User: What surface of the transcriptional regulator from Nocardia tengchongensis is the site for this nanobody?

Target: MPSPFARRLNTLFDQWEHRQGRSLSNADFCRQLAARGHPVSKPYLSQLRYGRRANPAPVLASAMAEFFGMERDHFSHPSAPDAPDPATLATQFSTPGLRRLVATATGLSTESLDLLADIAARLRRSEDLPPDDRSAQP

Starting nanobody: QVQLVESGGGLVQPGGSLRLSCVASGFSLSFDNVNWFRQAPGKEREFVAGVSVGGIYTYYADSVKGRFTVSRDDAKNTVYLQMNSLKPEDTGVYYCKRNSFFDPEPLWGQGTQVTVSS

Predicted starting complex, target first:
């Protein structure tokens, strides 16, 4: 399961393809960073993208953010503390339906997520499942 | 084996329609963004259309906007590209590409030929 940094970076690769009209390879990205004074090897970039390394140097993270047209601190902000990373949630729930639900819920408003939680609670009761973790016990 | 397989290409007259399919095997597309690219002879692959996880967002190159529609059916592990009002400049090999939340290595299909001849 990729780290929050890896997921954010991989999302920017996908978005770049939409804006630029062509694919962005790891080799191309490394070349672009090196041209901006931030050489990285392809193996190191791969480790970042797989989430095997989560803490690139701040200068490198800022350079990556700038390449994609983001604020320099784009990668230094964690996911909101009360909004868990969707990829982390998907790892905790192995069924395909749960993974799809988590991915589909990404980006919804707090109000919409609360509604989904209420629906899930109702379904749990109808299936004779225990209450969710937040309501189960102190 | 993990793979994407495109189908539905063929020869069609200008103004005609084709529907391409991109079927995943060996993995589930449910957590993946899928982009369609095309490649004319002697040119680089260019982005055509993309669909996000859950189908929430769709993206189109300006050259196909209004004529092409991308969609997904996760129950069939398939992404579609509906191509209407085809023009000779739409000729090329069409590829689907998966961009995964869980595996950053890009996965490409082998491609399907679309030929629009006047």

Reply: The surface is mostly helical, with adjoining loops and a mix of charged, polar and nonpolar side chains. The starting design, our first reference, has no reliable placement on it. All structures and binding outcomes here are computed, not measured. Numbering runs sequentially along each chain, without an antibody scheme.

User: Does Y59D bring about stronger binding than the reference shows?

Reply: No, predicted binding weakens. An aromatic side chain in the binder's CDR2 loop becomes a short, acidic one. Neither design is placed reliably, so contacts cannot explain the drop. Y59 stays.

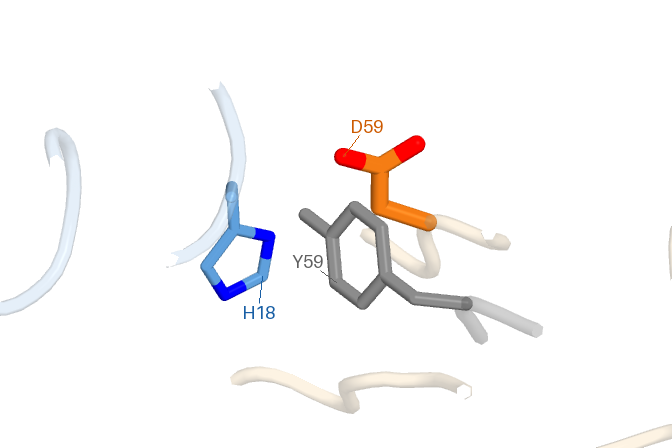
Y59D near target H18, with the old side chain gray, the new one orange and target residues blue. These views use one predicted model apiece and draw its polar contacts as dashes; the discussion ignores those that don't recur across predictions.

User: How should V53W rank against the reference?

Reply: Above it in predicted binding. The nanobody now takes a defined position, with W53 of CDR2 resting against target L89 and Q92. The broad indole ring probably supplies packing that valine is too small to provide. This design becomes the reference.

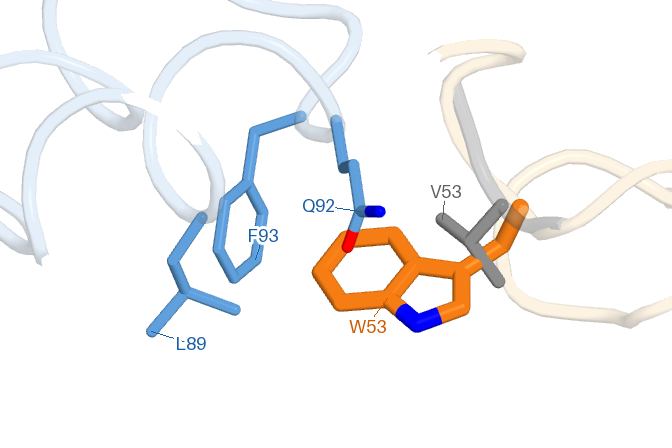
V53W with target L89, Q92 and F93, the old binder laid onto the new pose.

User: How would G54A, Y57F and E105Q together change engagement with the target?

Reply: They greatly weaken modelled engagement and are dropped. In the reference, binder G54 only grazes target T91 and Q92, Y57 brushes target T88, and E105 in CDR3 skims target Y50. The new design has no dependable placement, and such light contacts do not reveal which change is responsible.

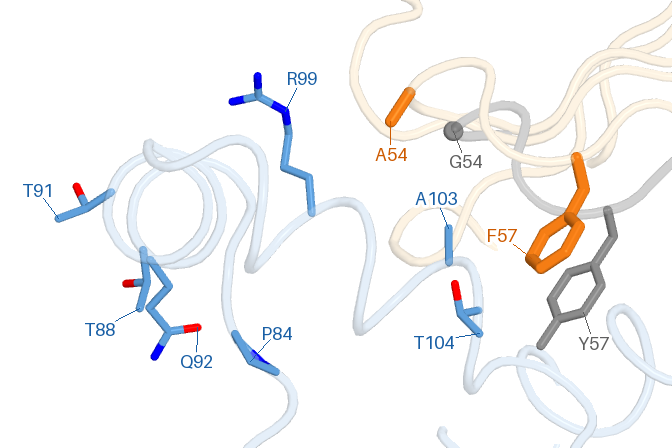
Y57F and G54A with target residues including T88, T91 and Q92.

User: Does N33S tend to improve or spoil binding?

Reply: It tends to spoil it in the predictions. Binder N33 in CDR1 lies against target D14 and hydrogen bonds to it, whereas the serine design finds no clear position. Serine is also polar but may be too short to make that bond. N33 stays.

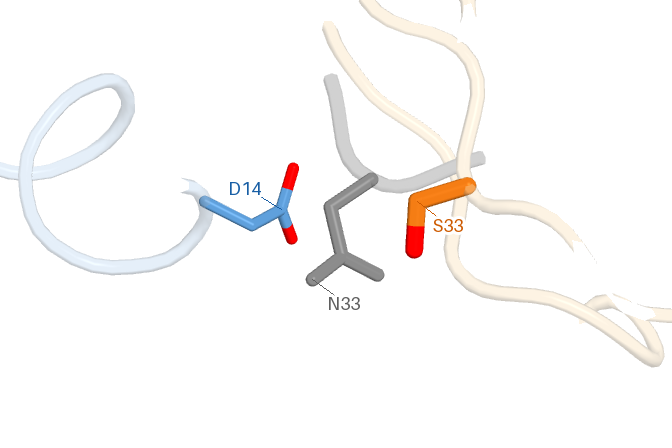
N33S beside target D14.

User: Is binding lost or gained with Y57R?

Reply: Predicted binding declines, so Y57 is kept. This CDR2 tyrosine only brushes target T88, yet with a flexible, positive arginine there the placement becomes uncertain. That faint contact does not explain the loss.

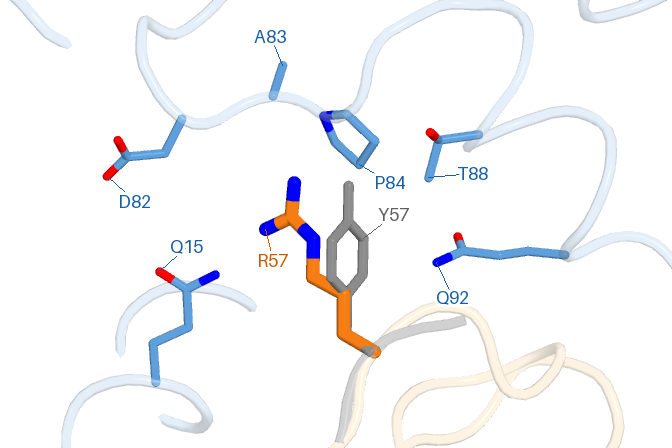
Y57R laid onto the earlier pose, with target residues including D82, P84 and T88.

User: Does D103S bring about stronger binding?

Reply: No, computed binding weakens. Binder D103 in CDR3 hydrogen bonds to target Y50, and the serine design cannot be placed with confidence. A carboxylate is plausibly a better partner for the tyrosine than a short, neutral hydroxyl. D103 stays.

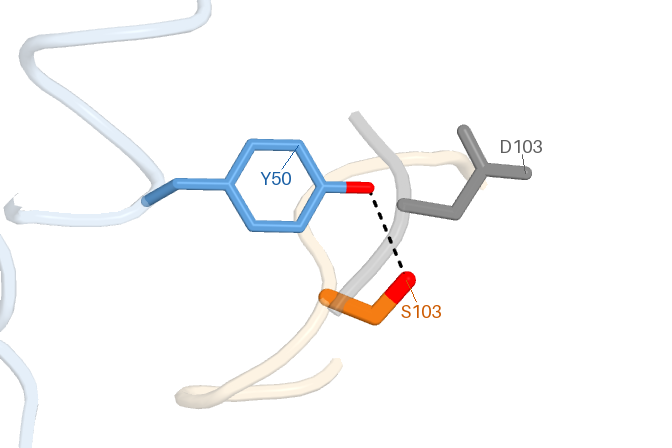
D103S beside target Y50.

User: Where does a design with G54M, K97R and P104R rank?

Reply: Far below the reference in predicted binding, and it is set aside. In the reference's CDR3, K97 forms a salt bridge with target E17 and a hydrogen bond to target S23, while P104 rests on target R49 and Y50. No reliable pose remains afterwards. Arginine might distort the salt bridge at 97 or repel target R49 at 104, but neither effect is separable from the added bulk at 54.

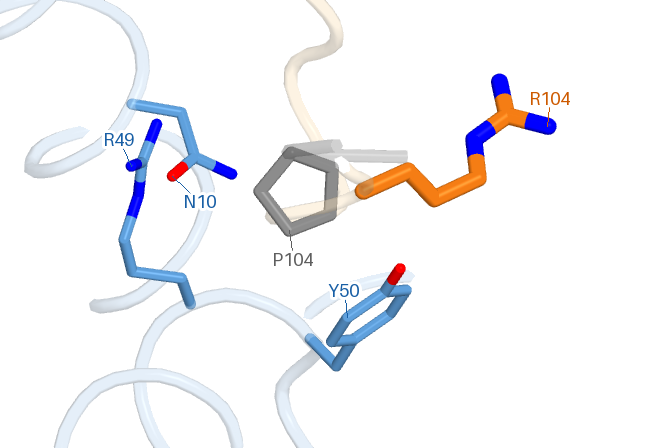
P104R laid onto the earlier pose, with target N10, R49 and Y50.

User: What would S52T, F102Y and P104F do to engagement?

Reply: They weaken predicted engagement, and the reference stands. Beforehand, binder S52 in CDR2 has no lasting partner, F102 in CDR3 leans on target P2, and P104 meets target R49 and Y50. Afterwards the placement is unresolved. Exchanging proline for a large aromatic residue could reshape CDR3, though this design isolates none of its changes.

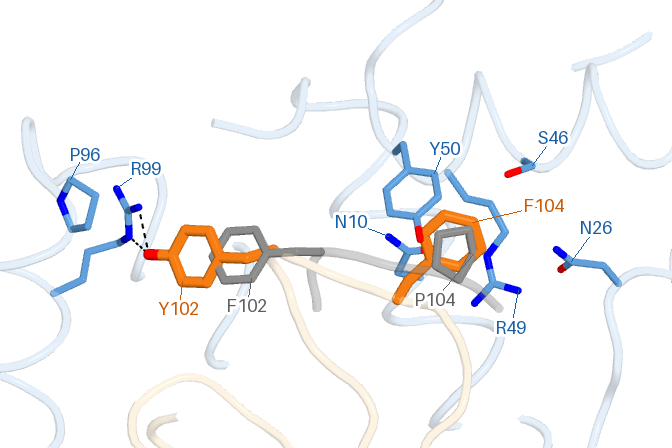
F102Y and P104F with target residues including N10, R49 and Y50.

User: Do N35K, S52F and G54S tend to help or harm binding?

Reply: They are predicted to harm it badly, and none is kept. Binder N35 in CDR1 hydrogen bonds to target D14, E17 and H18, while S52 and G54 contribute little contact. The new design lacks a trustworthy pose. Lysine cannot both donate and accept hydrogen bonds as an amide does, which may matter, but the CDR2 changes could also contribute.

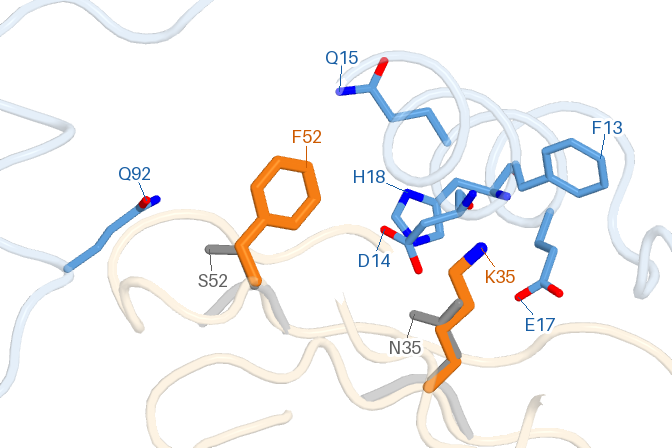
N35K and S52F laid onto the earlier pose, with target residues including D14, E17 and H18.

User: Is binding lost or gained with N33G?

Reply: Modelled binding falls steeply, so N33 remains. Glycine removes the side chain that meets target D14, and the binder no longer settles clearly. Together with the serine result, this suggests that the position needs asparagine's reach and hydrogen bonding.

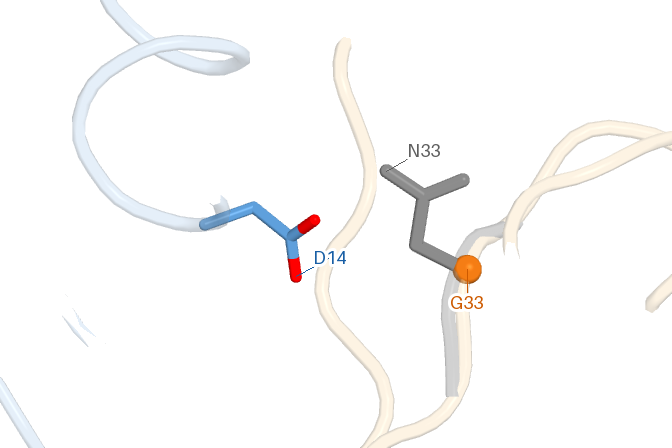
N33G laid onto the earlier pose, with target D14.

User: Do G54L, P104S and E105V produce stronger binding?

Reply: No, predicted binding is far weaker, and the reference holds. The binder gives up the proline lying against target R49 and Y50, along with two residues that only skim the target. Its position becomes uncertain. A looser CDR3 is one possible cause, but the changes cannot be judged individually.

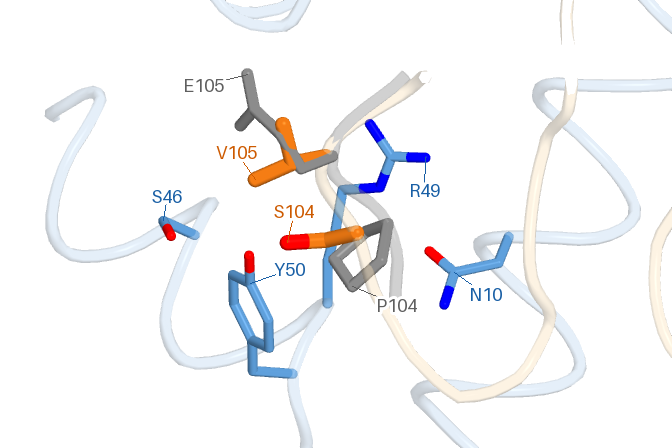
P104S and E105V laid onto the earlier pose, with target N10, S46, R49 and Y50.

User: How should F102Y alone be ranked?

Reply: Above the reference in computed binding. Binder Y102 keeps phenylalanine's contact with target P2 and also reaches target R7 as the pose shifts. A ring tipped with a hydroxyl may better suit this partly polar patch, so the earlier loss with F102Y probably involves its companion changes. The reference now carries V53W and F102Y.

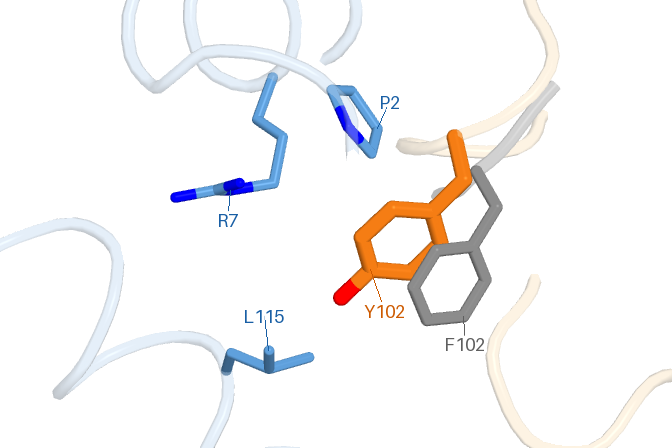
F102Y with target P2, R7 and L115, the old binder laid onto the new pose.

User: How would G54R, Y57F and F101Y alter engagement?

Reply: They weaken modelled engagement greatly and are discarded. In the current reference, binder Y57 lies against target P84 and P86 and hydrogen bonds to the P84 backbone. F57 loses these contacts in a shifted pose, and R54, like the glycine, has no steady partner. In CDR3, Y101 retains the backbone hydrogen bond to target N10 and adds contact with target T11. The missing hydroxyl at 57 is a plausible but unproven cause.

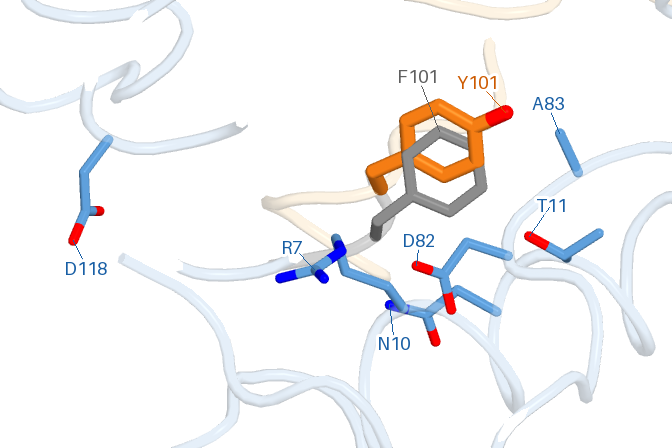
F101Y with target residues including R7, N10 and T11.

User: Does P104G tend to improve or spoil binding?

Reply: It spoils predicted binding severely, so the reference is unchanged. Glycine removes the ring that sits against target R49 and Y50, and no convincing pose remains. In this sequence, proline's packing or its restraint on the backbone seems to hold CDR3 in place.

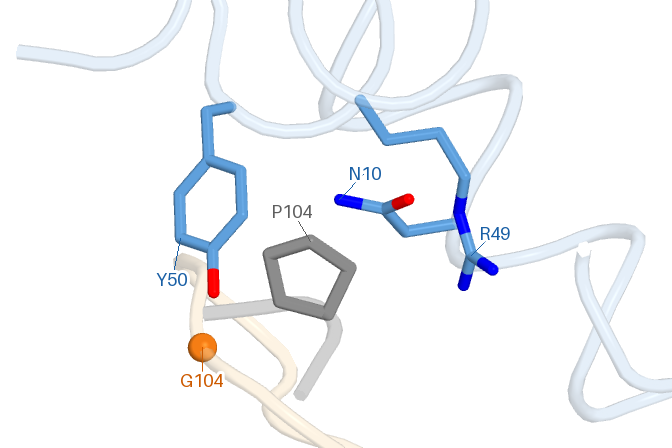
P104G laid onto the earlier pose, with target N10, R49 and Y50.

User: Is binding lost or gained with G54L?

Reply: Neither, as predicted binding stays about the same. The pose shifts, but neither glycine nor leucine at binder position 54 holds a steady contact. The extra bulk appears tolerated without being useful, and G54 stays.

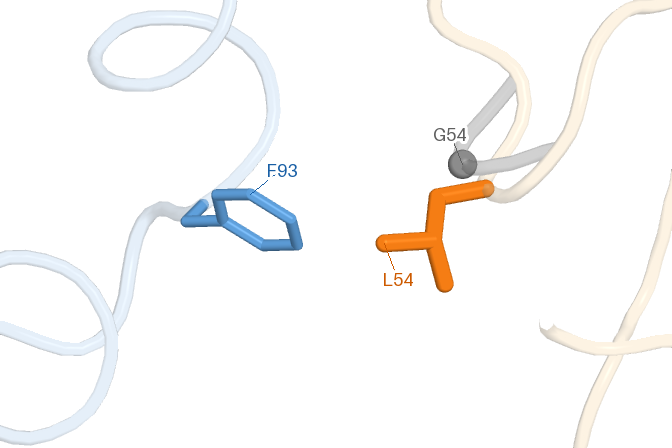
G54L with target F93, the old binder laid onto the new pose.

User: Do S52D, F101L and P104G bring about stronger binding?

Reply: Yes, stronger binding is predicted, and this design becomes the reference. Binder L101 keeps the backbone hydrogen bond to target N10 and adds packing against target P86. G104 trades proline's packing for a backbone hydrogen bond to target R49. D52 has no stable partner, where serine grazes target P86.

As the pose shifts, binder F31 gains contact with target A87 and A90, and W53 with target A103, although binder D103 loses its hydrogen bond to target Y50. Since P104G alone is harmful, glycine apparently fits only with the accompanying changes. This comparison credits no single one.

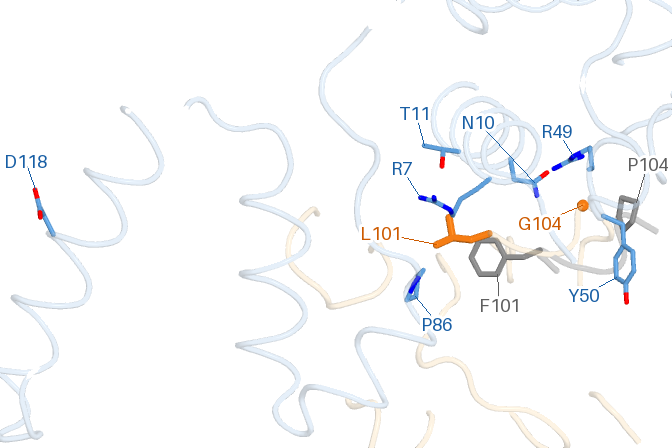
F101L and P104G with target residues including N10, R49, Y50 and P86.

User: How should L101F rank against the reference?

Reply: Far below it in predicted binding, so L101 stays. Phenylalanine lies against target T11, giving up the bond to target N10 and the packing on target P86. Binder F31 also loses target A87, W53 loses target P86, and Y59 loses its hydrogen bond to target Q15. New contacts from binder F31 to target R99, and from binder E105 and P106 to target Y50, do not compensate. Phenylalanine does allow the N10 bond in earlier designs, so leucine's better fit may be specific to the arrangement with D52 and G104.

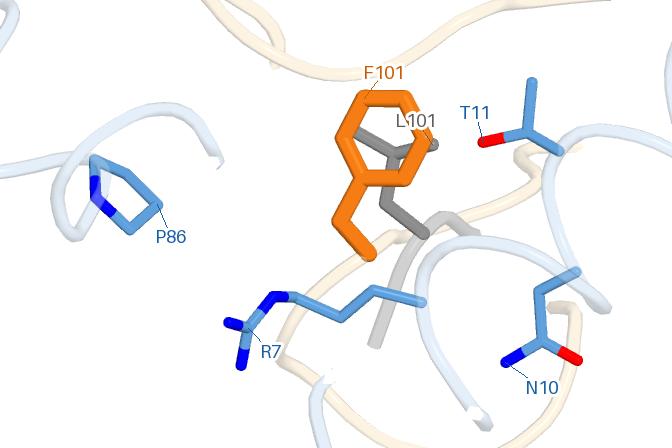
L101F with target R7, N10, T11 and P86.

User: Which design is best overall, and what does this target want from a binder?

Reply: The best carries S52D, V53W, F101L, F102Y and P104G. Its predicted binding is far better than that of the start, and its interface is modelled with confidence.

Final sequence: QVQLVESGGGLVQPGGSLRLSCVASGFSLSFDNVNWFRQAPGKEREFVAGVDWGGIYTYYADSVKGRFTVSRDDAKNTVYLQMNSLKPEDTGVYYCKRNSLYDGEPLWGQGTQVTVSS

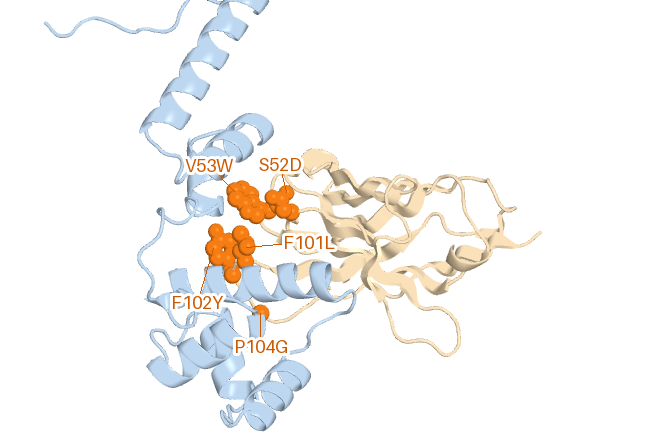
The whole final complex, with the target pale blue, the binder pale orange and side chains that differ from the start as orange spheres.

The predictions favor polar partners for the target's acidic D14 and E17: amides at binder N33, N35 and N99 for hydrogen bonds, and a positive K97 for the salt bridge to E17. Nearby, binder Y59 hydrogen bonds to target Q15. The framework aromatics F37, F47 and W108 cover target E17, H18 and the G21 to S23 loop, although no design varies them.

On the target's nonpolar patch, they favor a large ring at binder position 53, where tryptophan meets target P86, L89 and A103, with binder F31 against target P86, A87 and A90. In this arrangement of CDR3, they favor leucine at 101 against target P86 and tyrosine at 102, which hydrogen bonds to target D85 and the A87 backbone. The binder's backbone at 101 and 104 bonds to target N10 and R49, respectively.

The predictions argue against shortening binder N33, and against aspartate at 59, arginine at 57 or serine at 103. Bulk at 54 shows no benefit. Binder positions 101 and 104 are best chosen together, since glycine at 104 fares poorly in both designs that pair it with phenylalanine at 101.